Researcher: The target is a CheW-like domain-containing protein from Verrucomicrobiota: MLFLVFQVGADRYALEAARVIEVLAMVELHKIAGAPVGTAGEFVYRGEPVPVLDLCLLTLGRASNLRLSTRVILLRHEPQPGVLKPLGLIAEHATELAQKSLGEFTSVGDGLVAPDPRGRLRLLQLDKLLTPELRDLLAVYYFTQTLETDAV

The starting nanobody is: EVQLVESGGGLVQPGGSLRLSCAASGRTSMKLFLGWYRQAPGKGRELVAGINGEGGRTGYADSVKGRFTISRDNAKNTLYLQMNSLRPEDTAVYYCAFFVRRDKEGVYISQFYWGQGTLVTVSS

In silico complex, binder last:
Amino acid sequence: MLFLVFQVGADRYALEAARVIEVLAMVELHKIAGAPVGTAGEFVYRGEPVPVLDLCLLTLGRASNLRLSTRVILLRHEPQPGVLKPLGLIAEHATELAQKSLGEFTSVGDGLVAPDPRGRLRLLQLDKLLTPELRDLLAVYYFTQTLETDAV
Amino acid sequence: EVQLVESGGGLVQPGGSLRLSCAASGRTSMKLFLGWYRQAPGKGRELVAGINGEGGRTGYADSVKGRFTISRDNAKNTLYLQMNSLRPEDTAVYYCAFFVRRDKEGVYISQFYWGQGTLVTVSS
Repeated sequence: MLFLVFQVGADRYALEAARVIEVLAMVELHKIAGAPVGTAGEFVYRGEPVPVLDLCLLTLGRASNLRLSTRVILLRHEPQPGVLKPLGLIAEHATELAQKSLGEFTSVGDGLVAPDPRGRLRLLQLDKLLTPELRDLLAVYYFTQTLETDAV
Repeated sequence: EVQLVESGGGLVQPGGSLRLSCAASGRTSMKLFLGWYRQAPGKGRELVAGINGEGGRTGYADSVKGRFTISRDNAKNTLYLQMNSLRPEDTAVYYCAFFVRRDKEGVYISQFYWGQGTLVTVSS
């Protein structure tokens, strides 16, 4: 299967391409006041507001470097079974694809890692990066969207 | 800056009723989204009920539909949750949440706040 490859600091990460809606160049983000650490902001994608998290901030405690290869990975997030919502992730060097099987990823510490000719790949495990505070933000964010329409 | 203060929690017998209040202070907009969330011991926080800024649309968790009613009083900047036919599984800390999204001069501005919570215990 196809994986999108990106970096978080010195580590190479992989995300199933089937979960990716689109890889965007950095867009202007607007802050969400009161949002927890790890939130980069939000933007409007095809008429719909989308929250954006910063992978370096979540993993390393520092903001991502804004380079030409830095991207917003727009993915299908599943906050509840059967419910799909867009979520943006800022990722460095998000310009490479890799062909792998999920079976190539094996446990190393608390992560899943696969060998690769260009350096080992760590499987992105978004569930392990989301703090309770971020889960609360996303829950409110998405539910608010269900109440923004006045149409009957 | 917005501050949210919940009140009205307490101990109640099964089948009883409570009314929770959430007072919002500071600079607020009447076009705000307001909601109630709850957290039982050892569980994650879950949605209970929400109401849009104008009060025309509401949403409820399936577990509380028909028993709980969310409302707001814009003159008092207060959100309410009327809880009827309470059950032991409704035992939790109840939080109000405040989320507003507005377009100001083409700039998208969102705000997100939680209250400190109020404990509801439903027990014999």

Modeller: All the structures and binding effects here come from computation, not measurement.

Researcher: Numbering each chain sequentially, the first trial is R101→L in the binder's CDR3 loop. For binding to the target, is that an upgrade or a downgrade?

Modeller: A predicted downgrade. Leucine replaces a long, positively charged side chain with a shorter hydrophobic one. Neither version has a reliable placement on the target, so no contact explains the difference. The starting design remains the incumbent, the best so far and the base for the next trial.

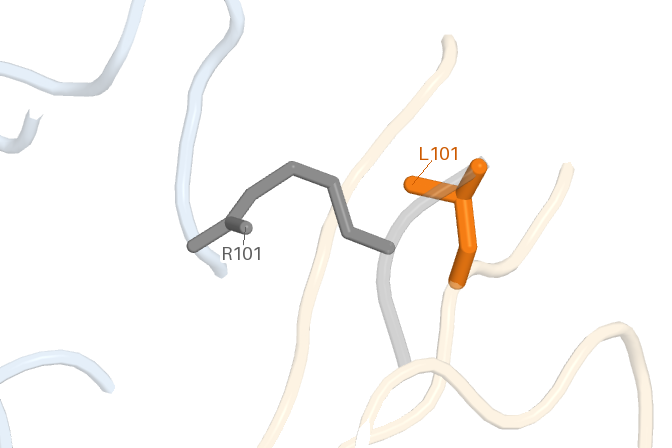
R101→L, with the old binder laid onto the new pose, the old side chain gray and the new one orange; target residues, blue in close-ups, are too distant to be drawn here. Throughout, dashed lines are the polar contacts of just the one model drawn; the text follows the consensus of the predictions, so the two can differ.

Researcher: What's the verdict on F33→L/E54→G/R57→L?

Modeller: Unfavourable, with weaker binding expected. The binder loses an aromatic ring in CDR1 and both a negative and a positive charge in CDR2. Its position on the target stays uncertain, and the mutations can't be judged separately.

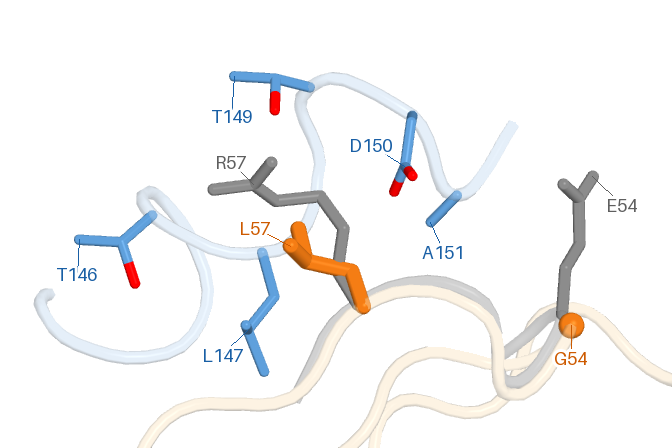
R57→L and E54→G, with target residues T146, L147, T149, D150 and A151.

Researcher: Is G50→Y/F99→A/F112→S an upgrade over the incumbent?

Modeller: No, it's modelled as a downgrade. CDR2 gains a bulky ring, while the CDR3 phenylalanines at 99 and 112 shrink to small residues. That may remove useful hydrophobic surface, but there is no dependable complex to check the idea against.

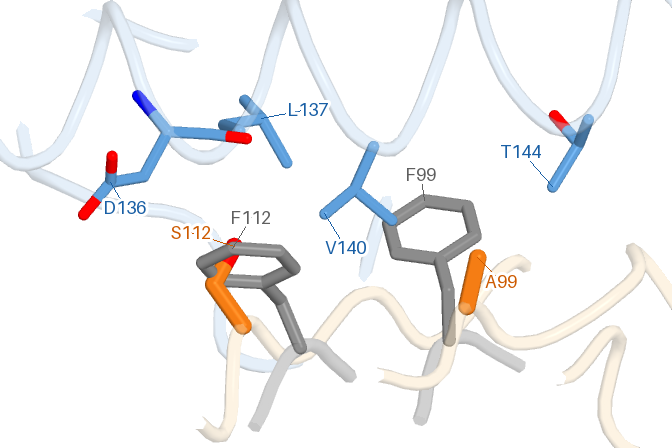
F112→S and F99→A, with the old binder laid onto the new pose, beside target D136, L137, V140 and T144.

Researcher: Does R57→Y/R101→L move binding up or down?

Modeller: Down, in the prediction. Arginines in CDR2 and CDR3 give way to uncharged residues, and the binder still has no settled pose. R101→L is unfavourable alone, and adding the tyrosine doesn't lift it above the start.

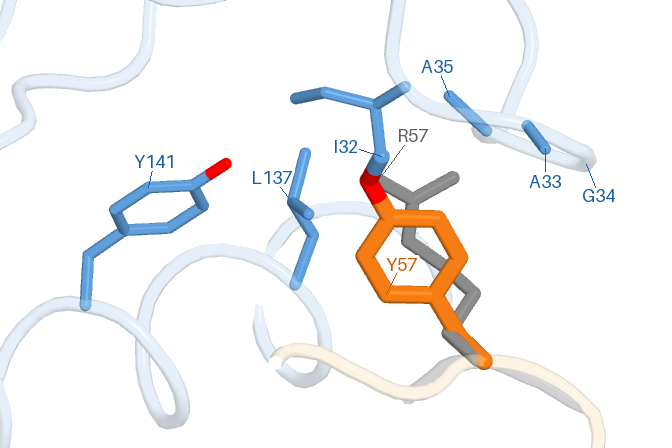
R57→Y, with the old binder overlaid on the new pose, beside target I32, A33, G34, A35, L137 and Y141.

Researcher: What's the verdict on G59→S/F99→R/S110→T?

Modeller: Unfavourable: computed binding weakens. CDR2 loses a flexible glycine, while CDR3 trades a ring for a charge at 99 and gains a methyl group at 110. Without a trustworthy pose, the cause stays open.

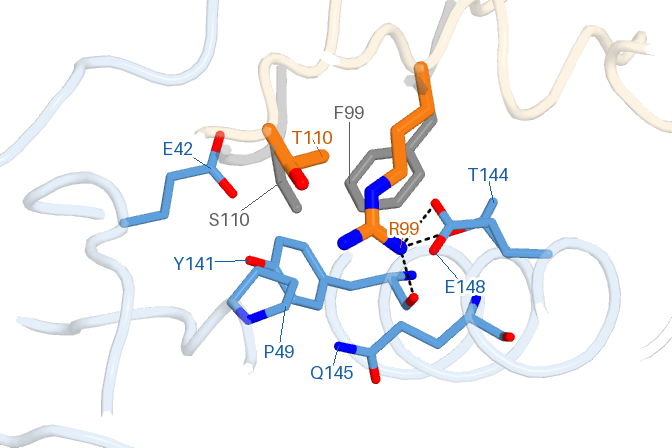
F99→R and S110→T, with the old binder laid onto the new pose, beside target E42, P49, Y141, T144, Q145 and E148.

Researcher: Does G50→D/I51→H/Y108→N improve on the incumbent?

Modeller: No, it's a predicted downgrade. The mutations make CDR2 more polar and replace a CDR3 aromatic ring with a small amide. The binder again lacks a clear placement, so contacts offer no explanation.

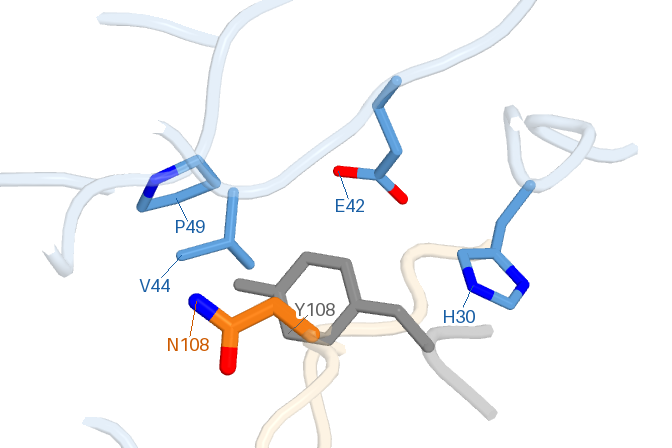
Y108→N, with target H30, E42, V44 and P49.

Researcher: Is S110→W an upgrade or a downgrade?

Modeller: A downgrade in modelled binding. A small CDR3 side chain bearing a hydroxyl becomes a large indole. The bulk may be hard to accommodate, though that is an inference from chemistry, since neither design is placed with confidence.

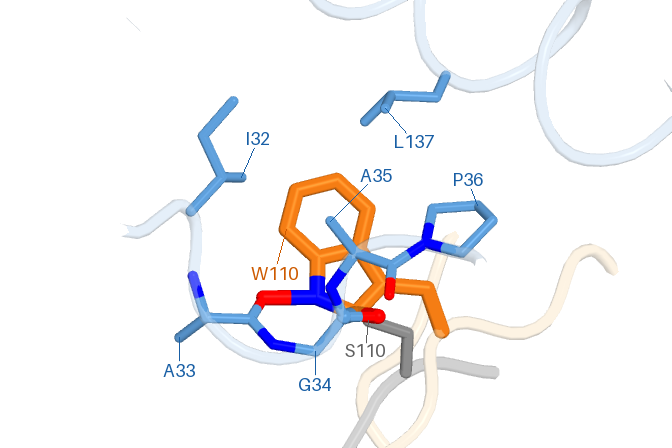
S110→W, with the old binder overlaid on the new pose, beside target I32, A33, G34, A35, P36 and L137.

Researcher: What's the verdict on Q111→E?

Modeller: Favourable: predicted binding improves, and this becomes the incumbent. The binder now has a well-defined pose, with E111 in CDR3 resting against target A33. Nearby, binder Y108 meets target H30, and binder F112 lies against L137 and V140 on a target helix. Glutamate is about the size of glutamine and adds a negative charge, but it shows no salt bridge to the target. Its contact doesn't explain why the charge helps.

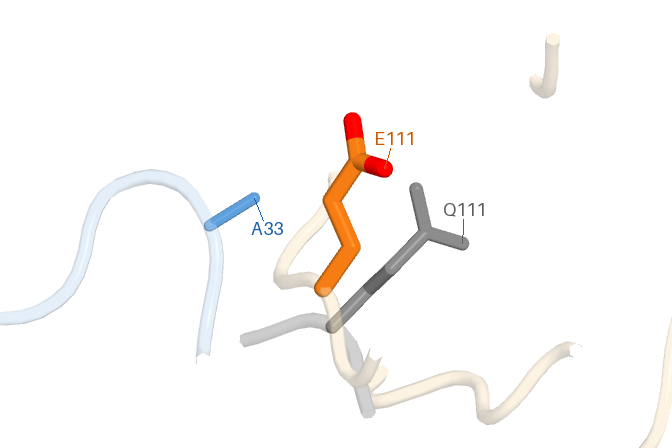
Q111→E, with target A33.

Researcher: With E111 carried forward, is Y108→L/F112→L an upgrade?

Modeller: Yes, a large predicted upgrade, and both CDR3 mutations are kept. The pose shifts. Where Y108 meets target H30, L108 instead sits against target E42, V44 and P49. L112 retains the phenylalanine's contacts with target L137 and V140 and adds a backbone-to-backbone hydrogen bond with target A33.

Elsewhere, binder F33 leaves target V140 and reaches L147, while framework residues Y37 and R45 pick up target V140 and D136, respectively. Binder F99 loses target I32, and binder S110 loses its backbone bond to target K31. The smaller leucines may let the loop settle better while staying hydrophobic, but neither can take the credit alone.

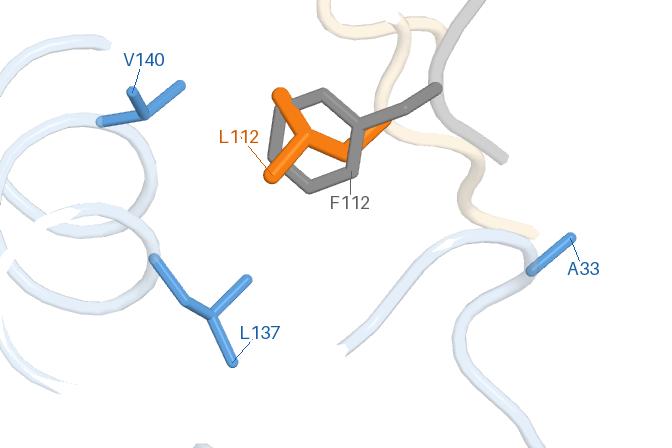
F112→L, with target A33, L137 and V140.

Researcher: For binding, is L108→Q/S110→H an upgrade or a downgrade?

Modeller: A large downgrade, as computed. In the incumbent, binder S110 nestles against target I32 and hydrogen-bonds to target E42, while its backbone pairs with that of target A33. The variant has no reliable pose. Histidine might crowd that spot, and glutamine makes binder position 108 polar where leucine meets target V44 and P49, but this trial can't separate the effects.

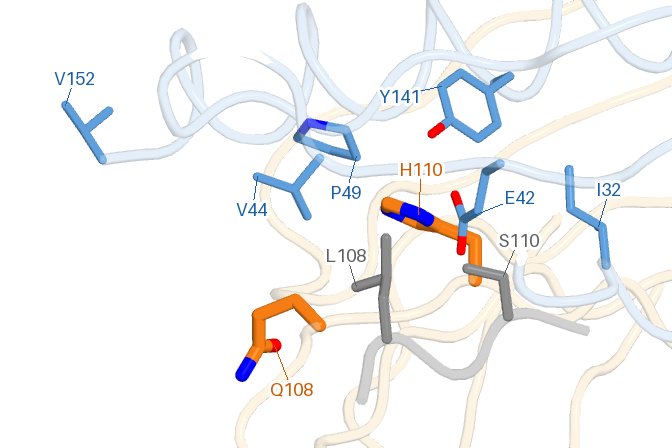
S110→H and L108→Q, with target I32, E42, V44, P49, Y141 and V152.

Researcher: What's the verdict on S110→R/E111→M/L112→Y?

Modeller: Strongly unfavourable, with much weaker binding predicted. This rewrites the CDR3 stretch that lies along target I32 and A33, and the defined pose disappears. Positions 110 and 112 both grow, right where the incumbent's backbone bonds to the target, and 111 loses its helpful glutamate. Any of these could contribute.

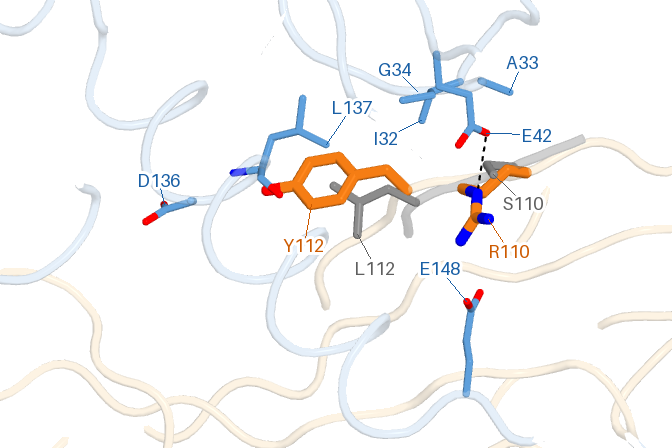
L112→Y and S110→R, with target I32, A33, G34, E42, D136, L137 and E148.

Researcher: Is N52→T/L112→V an upgrade over the incumbent?

Modeller: No, it's expected to bind far worse. Binder N52, in CDR2, only grazes target L147, whereas L112 engages both the target's loop and its helix. The variant can't be placed with confidence. Valine is shorter than leucine and branches next to the backbone, so it may fall short of target L137 and V140 or disturb the bond to A33. That makes it the likelier cause, though it isn't tested alone.

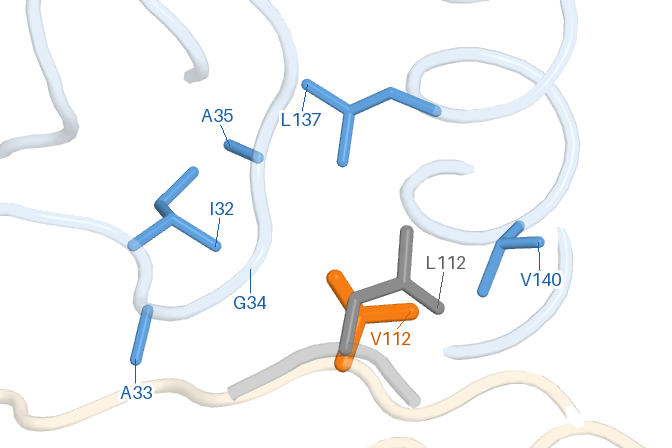
L112→V, with target I32, A33, G34, A35, L137 and V140.

Researcher: Which way does F99→L/R101→F take binding?

Modeller: Sharply down, in the prediction. In the incumbent's CDR3, F99 lies across target V140, Y141 and T144. Binder R101 forms salt bridges with target E42 and E148, touches P49 and Y141, and hydrogen-bonds to Y141. Phenylalanine at 101 can supply neither the charge nor the side-chain hydrogen bonds, and leucine at 99 offers less surface than a ring. Either change might explain why the variant has no clear pose.

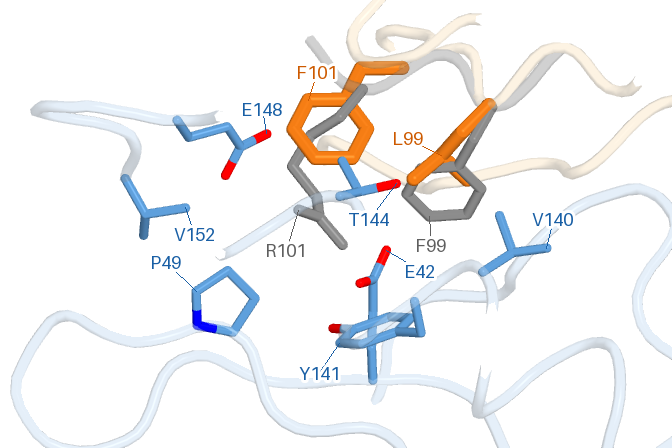
R101→F and F99→L, with the variant laid onto the earlier design's pose, beside target E42, P49, V140, Y141, T144 and E148.

Researcher: What's the verdict on S110→T by itself?

Modeller: Very unfavourable: modelled binding is much weaker. Threonine keeps a hydroxyl and adds only a methyl group, yet the binder loses its dependable placement. I infer that serine fits tightly beside target I32, A33 and E42, where a branch could clash or alter the backbone's shape. That is consistent with the tryptophan, histidine and arginine variants, which are all larger here and all fare worse.

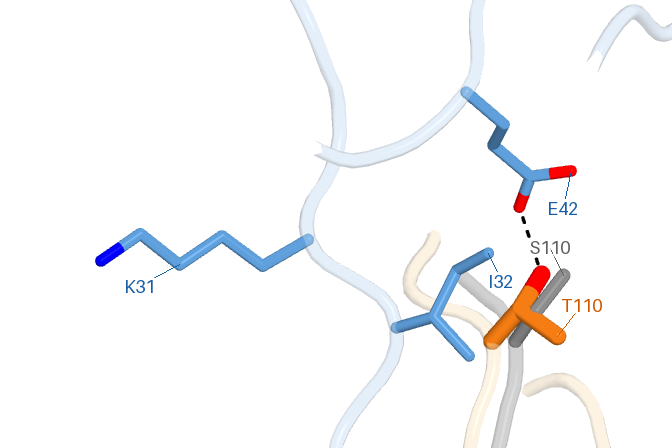
S110→T, with target K31, I32 and E42.

Researcher: Does G59→T/V107→T beat the incumbent?

Modeller: No, it's a large predicted downgrade. In CDR2, G59 only brushes target F143 and L147, while T59 sits against F143. In CDR3, position 107 touches target H30 as either valine or threonine.

The pose shifts, however. Binder F33 trades target T144 and L147 for V140, which binder Y37 no longer reaches. New hydrogen bonds join binder R57 to the backbone of target F143, and the backbone of binder S110 to target E42. The altered packing along the helix may cost more than these provide, but the contacts don't clearly explain so large a drop.

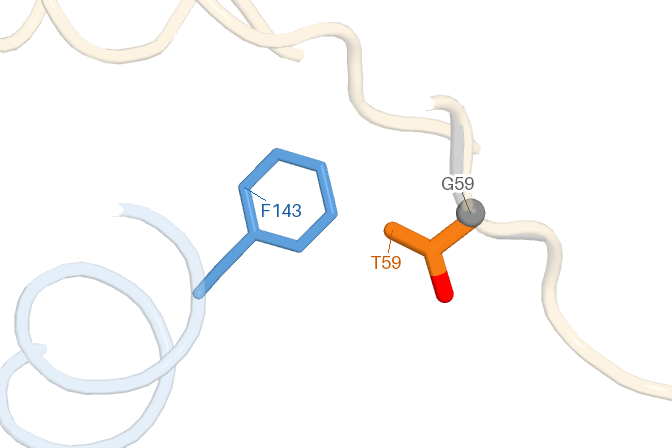
G59→T, with the old binder laid onto the new pose, beside target F143.

Researcher: Is I51→Q/N52→G/S110→E an upgrade or a downgrade?

Modeller: A steep downgrade in computed binding. The incumbent's I51 and N52, in CDR2, have only glancing contact with target L147. Glutamate at 110 would put extra bulk and a negative charge beside target E42, the serine's hydrogen-bond partner. Crowding and repulsion could explain why no reliable pose remains, although the CDR2 mutations may also reshape their own loop.

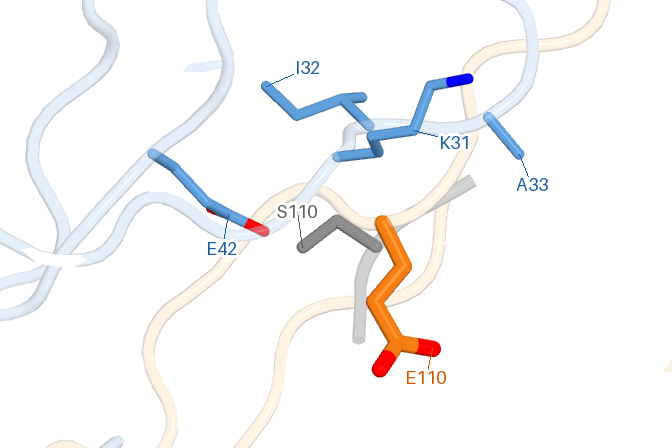
S110→E, with the variant laid onto the earlier design's pose, beside target K31, I32, A33 and E42.

Researcher: What's the verdict on F33→Y/R57→T/L108→E?

Modeller: Favourable: binding is predicted to improve, and the variant becomes the incumbent. In CDR1, Y33 keeps the phenylalanine's contacts with target T144 and L147 and extends to V140 and F143. In CDR2, T57 retains target L147 but gives up the arginine's contact with T149. E108 has no steady partner on the target, so the leucine's packing against E42, V44 and P49 is gone.

Binder R101 also rearranges. It loses its salt bridge to target E42 and its earlier hydrogen bond to Y141, bonding instead to that residue's backbone and to T144. Binder R102 takes over from V107 against target H30. Broader coverage of the helix by Y33 is a plausible source of the gain, but no variant isolates it.

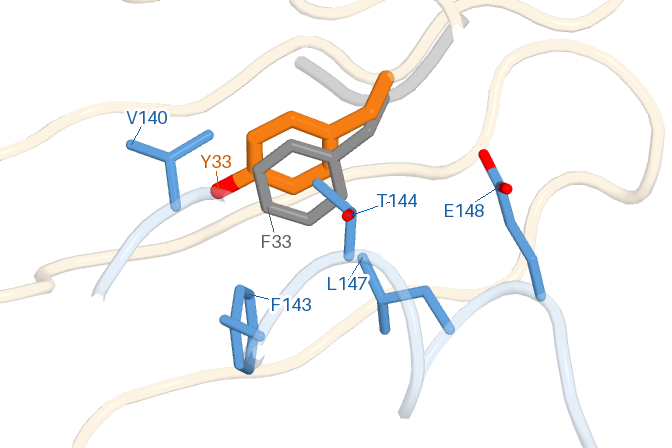
F33→Y, with target V140, F143, T144, L147 and E148.

Researcher: Which design is best overall?

Modeller: The one carrying F33→Y/R57→T/Y108→E/Q111→E/F112→L. It has a confidently modelled interface and is predicted to bind far better than the start. Its sequence is: EVQLVESGGGLVQPGGSLRLSCAASGRTSMKLYLGWYRQAPGKGRELVAGINGEGGTTGYADSVKGRFTISRDNAKNTLYLQMNSLRPEDTAVYYCAFFVRRDKEGVEISELYWGQGTLVTVSS

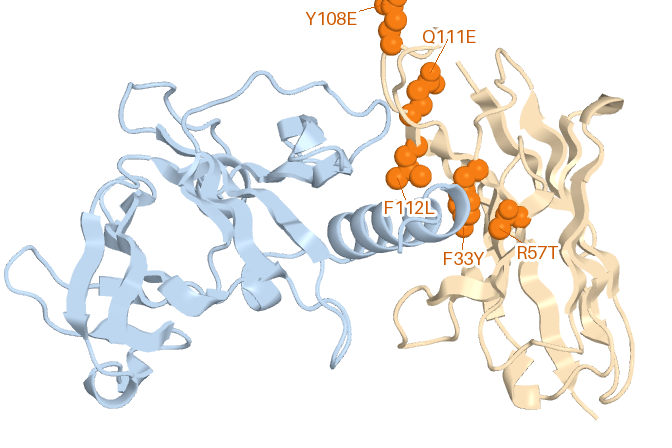
The whole final complex, with the target pale blue, the binder pale orange and the side chains that differ from the start as orange spheres.

Researcher: What does this target want from a binder?

Modeller: The predictions favour aromatic and hydrophobic side chains along the target's helical surface from L137 to L147. Binder Y33, F99 and L112 cover it, helped by framework Y37, L47 and W114. Positive charges flank that patch, with binder R45 pairing with target D136 and binder R101 with target E148. In CDR2, T57 rests on target L147 and N52 hydrogen-bonds to its backbone.

They also favour a CDR3 whose backbone bonds to target A33, with serine at 110 reaching target E42, glutamate at 111 and leucine at 112. Packing from binder position 108 appears dispensable, at least alongside Y33 and T57.

The clearest thing to avoid is a larger side chain at binder 110, where even threonine is predicted to cost heavily. The predictions also go against removing the ring at 99 or the charge at 101, putting valine, serine or tyrosine at 112, and replacing G59, though most of that evidence comes from combined mutations.